A binder for this site has to cover exposed valine, leucine and methionine side chains while accommodating the acidic residues scattered among them. Nonpolar groups gain from being shielded from water, but a carboxylate resists burial unless it is offered a polar partner. The target is an HTH dtxR-type domain-containing protein from an Anaerolineae bacterium, and the binder is a nanobody.

Target sequence, possibly one domain of the full protein: MLSLTENQLNTLKTIHEIQQEAEIDVVEDTQLAERIGIPTNAIQGTLEALAEGGYVQLEKVDALSGTRYMVSLTEIGQTAL

Starting nanobody: QVQLQESGGGLVQPGGSLRLSCTASESLRRMFLVGWYRQISGKERELVARISLGLDTTDYSDSVKGRFTITRDNTKNTVYLQMNSLKRGDTAVYYCNALILRGGKFENIWGQGTQVTVSS

Structure prediction before any mutation:
């Protein structure tokens, strides 16, 4: 299992918490950013790194202002928790 | 496979109204974003309106804000675009798009489009 930074692990845990609380499989980057208490663009780099490592599936979606991501944990991401 | 069926397009006078429908072949619960795009002849396809089905939040392009409303009916697996105060510049083919997660992968599903023509 690859070593995750504290921010990466916290991000994965937060995705999982939202999924359980709302009973949803997919989380928006704006939800995640609001829960953590940071701007949306601050979490997007962490999400991109997690996707590169195979911990999340990340889908960039059209947005009328800025960039938006939809996120789901992979099996690898689940195991890292 | 998930399919999207658009309906409700047609010919309407300036100032008129139309309601587009996008009916999914599966439950809307499996869809996270559903939206309407349009392609004006000679231009690139553009996002018009989108609803996040998980958060029930909406986005509108500036050109339609205040005139168009996107809504959903989960019991009918249908997303609607109510188009009011139509202008000649709204003439386009309107496409429904849905984002789904299938087998752990994101997938975009497109309808075939419905023509809206605003003309006197």
């Amino acid at each position: 299992m690859l070593s995750l930074t504290e921010n990466q692990l916290n991000t994965l845990k937060t995705i999982h918490e939202i999924q359980q609380e709302a009973e949803i499989d997919v989380v928006e980057d704006t939800q995640l950013a609001e829960r953590i208490g940071i701007p949306t663009n601050a979490i997007q780099g962490t999400l991109e790194a997690l996707a590169e490592g195979g911990y999340v599936q990340l889908e960039k979606v059209d947005a009328l202002s800025g960039t938006r991501y939809m996120v789901s944990l992979t099996e690898i991401g689940q195991t890292a928790l | 496979q998930v399919q999207l069926q658009e309906s409700g397009g047609g010919l309407v006078q300036p100032g008129g109204s139309l309601r587009l429908s996008c009916t999914a072949s599966e439950s809307l619960r499996r869809m996270f974003l559903v939206g309407w795009y349009r392609q004006i002849s000679g231009k690139e396809r553009e996002l018009v309106a989108r609803i996040s089905l998980g958060l029930d939040t909406t986005d509108y392009s500036d050109s339609v804000k205040g005139r168009f409303t996107i809504t959903r009916d989960n019991t009918k697996n249908t997303v609607y675009l109510q188009m009011n105060s139509l202008k000649r510049g709204d003439t386009a083919v309107y496409y429904c798009n849905a984002l789904i997660l299938r087998g752990g992968k994101f997938e975009n599903i497109w309808g075939q489009g419905t023509q809206v023509t605003v003309s006197s």

All structures and binding changes here are computed, and none has been checked by experiment. Residues are numbered sequentially along each chain, not by an antibody scheme. Each variant is built on the best design so far, called the parent, and compared with it.

The first variant, D59Y+K105D, is predicted to diminish binding sharply. In the parent, CDR2's Asp59 rests against the target's Leu64, while CDR3's Lys105 only grazes target Gln57. The variant yields no reliable bound structure. A bulky ring beside the target loop, or added negative charge near an acidic surface, could be responsible.

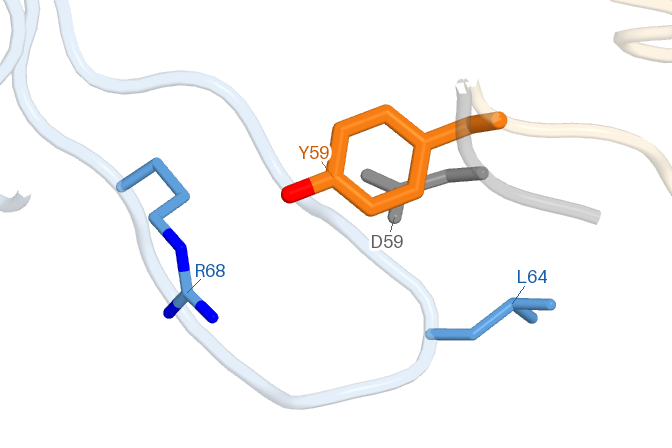
D59Y, with the old side chain in gray, the new one in orange, and target residues Leu64 and Arg68 in blue. Here and below, any dashes link polar atoms that lie close in one sampled model; the description keeps to bonds found in a majority of the models.

L33W+D59V is strongly disfavored by the calculation. The parent's Leu33, in CDR1, lies against target Val61 and Met70, a natural hydrophobic match. Tryptophan may be too large there, but the model cannot place this variant with confidence, and the loss of the binder's Asp59 may matter as much.

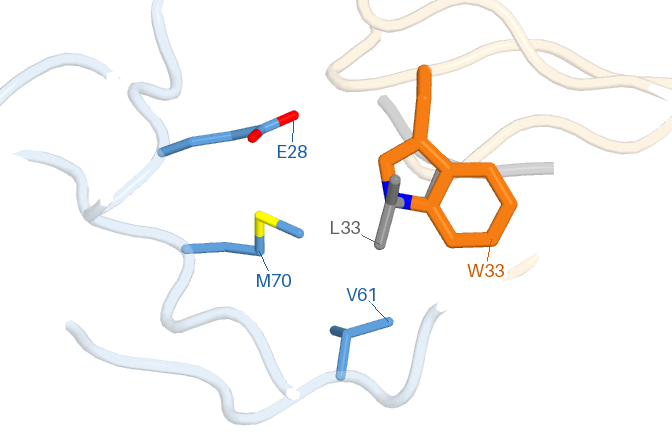
L33W beside target Glu28, Val61 and Met70.

G104L+F106I comes out far behind in the prediction. Within CDR3, Gly104 hardly meets the target, whereas Phe106 spreads across its Val26, Gln57, Leu58, Glu59, Met70 and Val71. No dependable complex emerges. Losing that broad aromatic face is the likelier cause, though the edits are not separated.

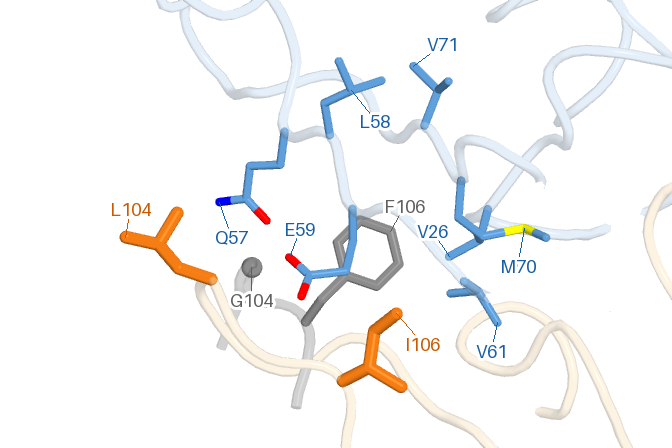
F106I and G104L, with target residues including Val26, Gln57, Glu59 and Met70.

F32L+R50K leaves predicted binding about the same, so the parent stays. Leucine at CDR1 position 32 meets target Val26 as phenylalanine did, and lysine at CDR2 position 50 keeps arginine's hydrogen bond to the backbone of target Asp62. Both replacements seem able to do the old job, although the binder's Phe106 slips off target Val71.

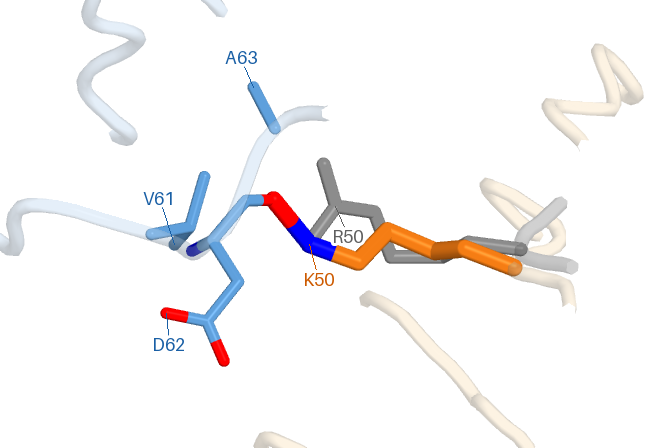
R50K near target Val61, Asp62 and Ala63.

L33F+L99V is a much poorer predicted binder. In the parent, both leucines touch target Met70, with CDR3's Leu99 also reaching target Glu59. Enlarging one and shortening the other may spoil their shared fit, but there is no trustworthy structure to confirm it.

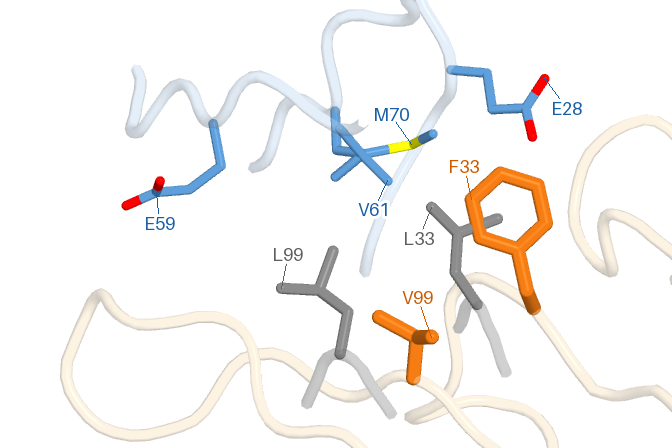
L33F and L99V around target Glu28, Glu59, Val61 and Met70.

F32L+L99A+G104T is computed to be highly unfavorable, and its binding geometry is uncertain. Alanine lacks the reach that lets the parent's Leu99 cover target Glu59 and Met70. Since F32L was tolerated earlier, suspicion falls on that truncation or on the threonine replacing a flexible CDR3 glycine.

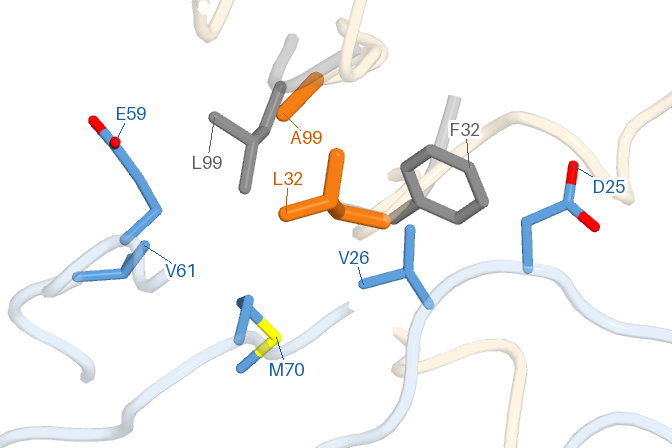
F32L and L99A, with target residues including Val26, Glu59 and Met70.

L33V+N108H is predicted to boost binding and becomes the parent. The binder's shorter Val33 keeps target Met70 but gives up Val61, while CDR3's His108 hydrogen-bonds to target Glu59 as asparagine did. Elsewhere, the binder's Arg50 trades its bond to the Asp62 backbone for a salt bridge with target Glu28, its Leu47 gains target Ala63, and its Leu99 leaves target Glu59. Histidine may be the better partner for the carboxylate, but neither edit can take the credit alone.

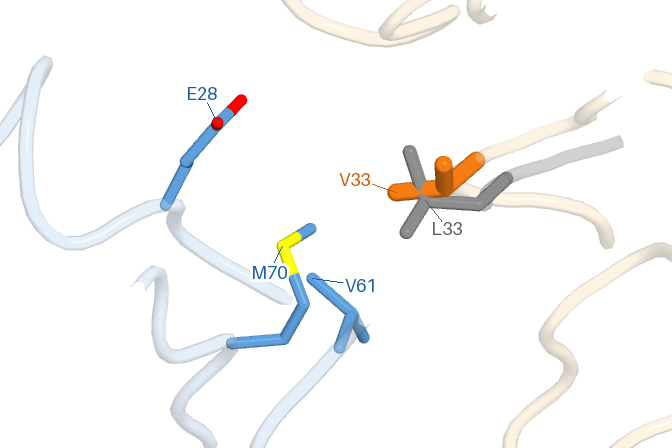
L33V facing target Glu28, Val61 and Met70.

F32L+V33L+L101F comes out ahead in the prediction and is carried forward along with His108. At CDR3 position 101, leucine touched only target Val26, and phenylalanine extends to Asp25 and Ser72 as well. The binder's Leu32 now spans target Val26 and Met70, and its restored Leu33 recovers target Val61. Meanwhile its Arg50 switches from target Glu28 back to the Asp62 backbone, and its Asp59 loses target Leu64. Fuller coverage of the hydrophobic patch plausibly explains the gain.

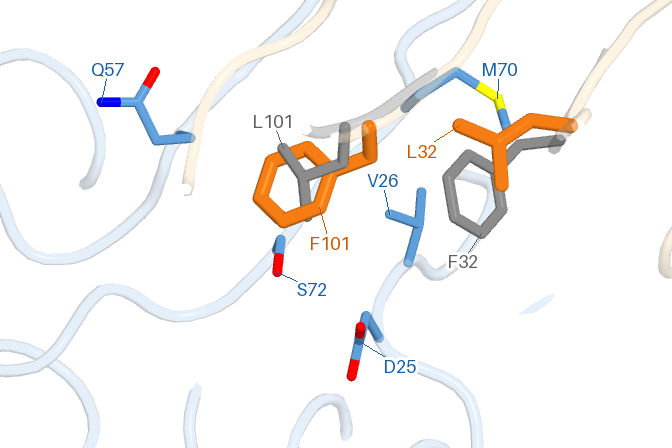
L101F and F32L, with target residues including Asp25, Val26, Met70 and Ser72.

The calculation heavily disfavors F101D+G104L and finds no convincing way to dock it. The ring that covered target Asp25, Val26 and Ser72 becomes a carboxylate, which probably sacrifices packing and repels Asp25. Replacing the binder's Gly104, at the fringe near target Gln57, may add to the cost.

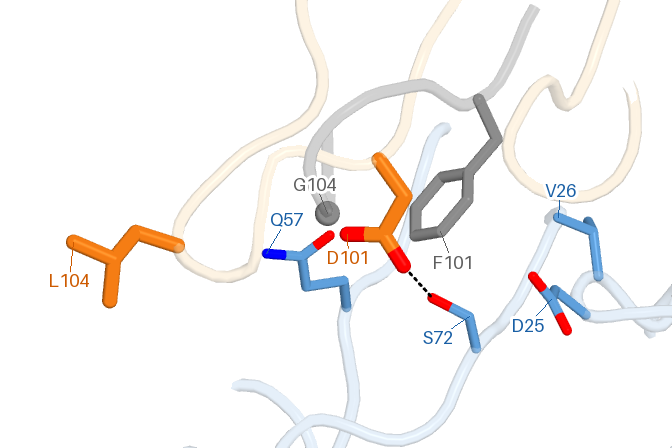
F101D and G104L near target Asp25, Val26, Gln57 and Ser72.

G54Q+G104Q is a better predicted binder, and both edits join the parent. CDR2's Gly54 had no consistent contact, but glutamine lies against target Ile24 and hydrogen-bonds to the backbone of Val26. The binder's Gln104 only skims target Gln57, Leu73 and Thr74, and its Asp59 regains target Leu64. The contacts point to position 54 as the larger contributor, although it is not tested alone.

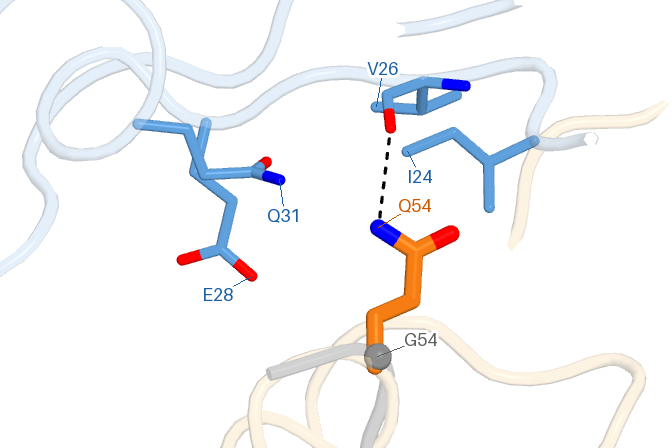
G54Q alongside target Ile24, Val26, Glu28 and Gln31.

D59W+L99F is predicted to diminish binding greatly. In this parent, Asp59 sits against target Leu64 and Ser65, hydrogen-bonding to the Ser65 side chain and the backbone of Ser65 and Gly66. Tryptophan retains only the Leu64 contact. The binder's Phe99 adds target Val61, but framework residues Tyr37 and Leu47 both lose hold of target Asp62. Extra nonpolar surface apparently cannot repay the disruption along this loop.

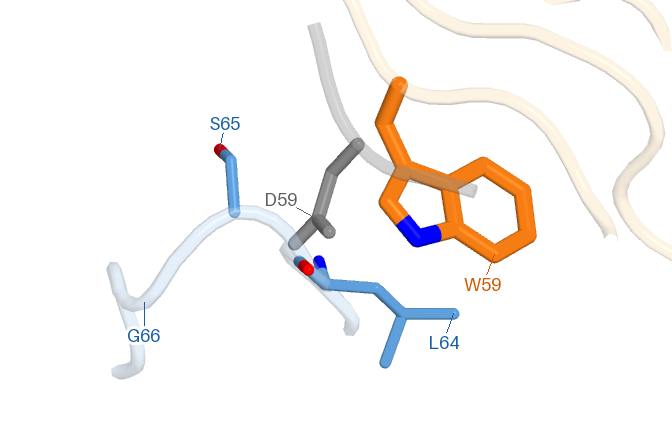
D59W at target Leu64, Ser65 and Gly66.

S52R+Q104L is computed to be unfavorable. CDR2's Ser52 hydrogen-bonds to target Glu28, whereas arginine forms a salt bridge with it, bonds to Gln31 and the Val26 backbone, and touches Met70. The binder's Arg50 also pairs with Glu28, but its Gln54 loses the bond to target Val26, its Leu55 and Leu99 shed contacts, and its Leu104 brushes only target Gln57. Arginine may be gaining contacts at its neighbors' expense.

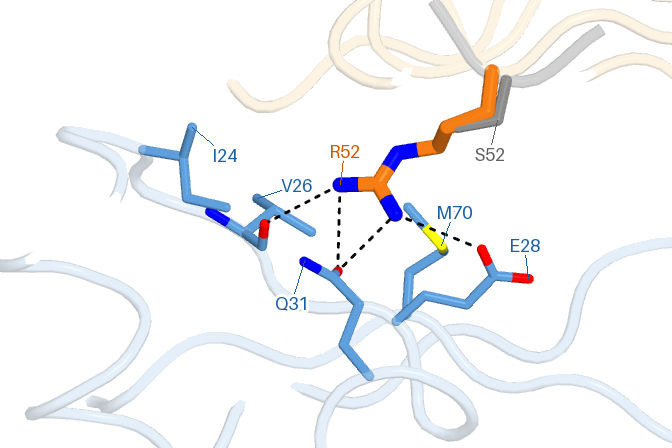
S52R among target Ile24, Val26, Glu28, Gln31 and Met70.

L33Y+R50K+L99R falls far behind in the prediction. The binder's Tyr33 keeps leucine's partners, and its Arg99 adds a salt bridge to target Glu59 and a bond to the Lys60 backbone. However, its Lys50 lacks arginine's bond to the target's Thr67 backbone and sits near the like charge of target Arg68. Binder Gln54 also loses target Ile24, and binder Phe106 loses target Leu58 and Val71. Repulsion and looser packing may together outweigh the new ion pair.

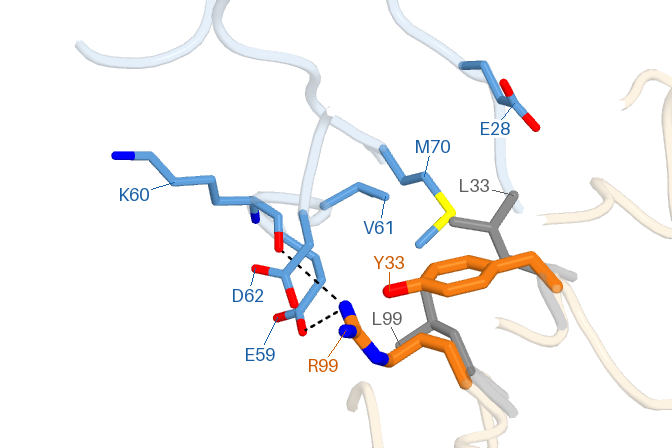
L99R and L33Y, with target residues including Glu59, Lys60, Val61 and Met70.

L33I+D59L+L99N is a poorer predicted binder. Isoleucine preserves the contacts with target Val61 and Met70, and asparagine hydrogen-bonds to target Glu59 while still touching Met70. The clearest loss is at binder position 59, where leucine resembles aspartate in shape but cannot make its hydrogen bonds to target Ser65 and Gly66.

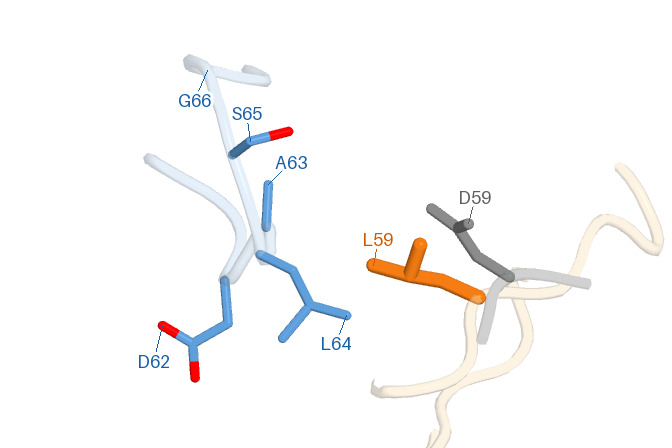
D59L beside the target stretch from Asp62 to Gly66.

Q54K+F106H is strongly disfavored by the calculation, with no credible complex to inspect. The edits remove both the glutamine that bonds to target Val26 and the phenyl ring lying across the target's strands. A smaller, more polar histidine may cover that surface poorly, though the lysine could also contribute.

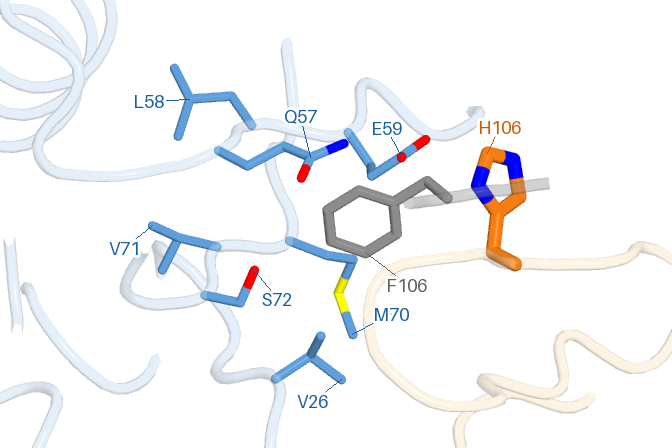
F106H, with target residues including Val26, Leu58, Glu59, Met70 and Val71.

L55W+L99V is predicted to diminish binding. At CDR2 position 55, tryptophan keeps leucine's contacts with target Glu28 and Gln31 and adds Ile18 and Ile24. The binder's Val99, however, loses target Glu59 and scarcely reaches Met70, while its Asp59 and Phe106 come away from target Leu64 and Leu58, respectively. More contact at the edge may not make up for a gap near the center.

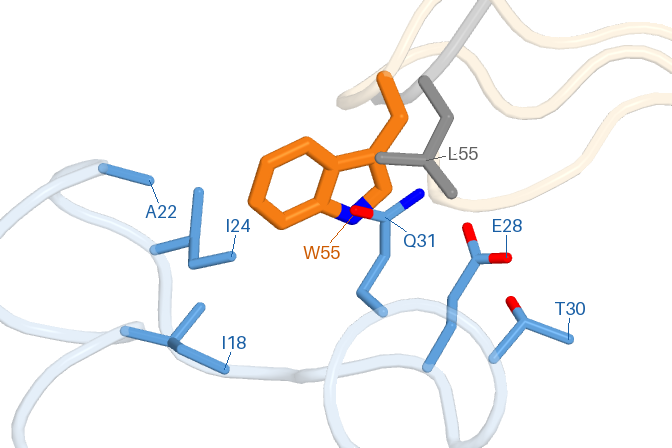
L55W, with target residues including Ile18, Ile24, Glu28 and Gln31.

L33P+D59G+L99H is computed to be very unfavorable. Proline keeps target Met70 but loses Val61, and glycine forfeits the hydrogen bonds to target Ser65 and Gly66. Histidine bonds to target Glu59 and touches Val61, yet leaves Met70. With the binder's Tyr37 also releasing target Asp62, and its Phe101 releasing target Asp25, the damage appears spread across the interface.

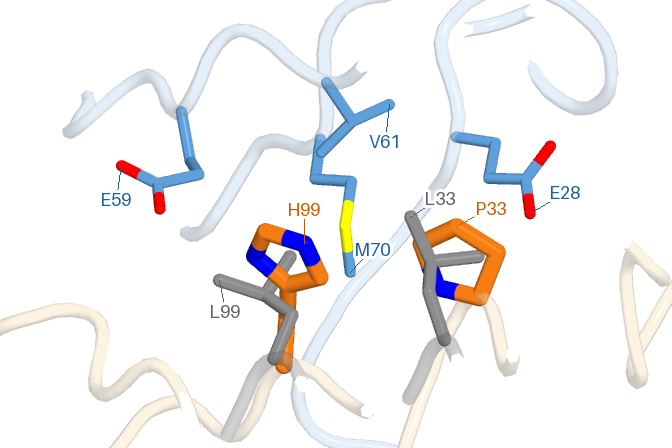
L99H and L33P near target Glu28, Glu59, Val61 and Met70.

L55F+Q104M comes out behind in the prediction. Phenylalanine adds target Ile24 to leucine's contacts, and methionine stays as peripheral as glutamine. The binder's Asp59 no longer leans on target Leu64, but otherwise the contacts offer little explanation.

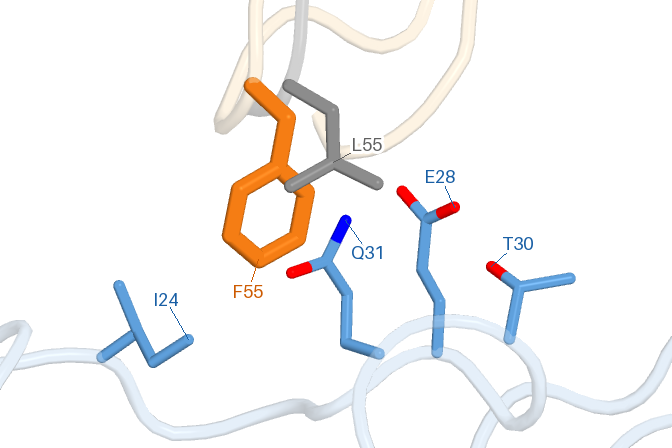
L55F next to target Ile24, Glu28, Thr30 and Gln31.

The best design overall is F32L+G54Q+L101F+G104Q+N108H, with position 33 back at its original leucine. It is a far better predicted binder than the starting nanobody, and its interface is modelled with confidence.

Final nanobody: QVQLQESGGGLVQPGGSLRLSCTASESLRRMLLVGWYRQISGKERELVARISLQLDTTDYSDSVKGRFTITRDNTKNTVYLQMNSLKRGDTAVYYCNALIFRGQKFEHIWGQGTQVTVSS

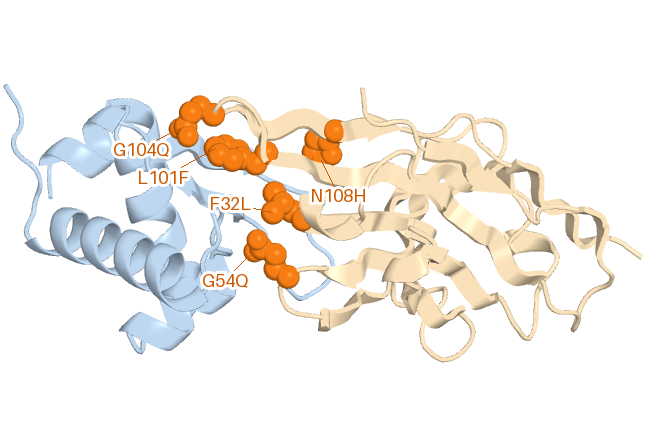
The whole final complex, with the target in pale blue, the binder in pale orange, and side chains that differ from the start as orange spheres.

The predictions favor a binder that covers the target's Val26, Val61 and Met70 with closely fitted hydrophobic side chains: leucines at binder positions 32, 33 and 99, and phenylalanines at 101 and 106. Phenylalanine at 32 and valine at 33 also appear workable.

Around that core, they favor well-placed polar partners. The binder's Gln54 and Arg50 bond to exposed target backbone, and its Asp59 holds the target loop at Ser65 and Gly66. Its Ser52, Tyr37 and His108 supply hydrogen bonds to the target's Glu28, Asp62 and Glu59, respectively.

Because the edits came in combinations, the warnings are inferences. Every variant that replaces the binder's Asp59, Leu99 or Phe106 is disfavored, as is every one with an aromatic ring at 33 or 55, arginine at 52, or aspartate at 101. On this target, the predictions argue against adding bulk or a salt bridge at the cost of existing packing and hydrogen bonds.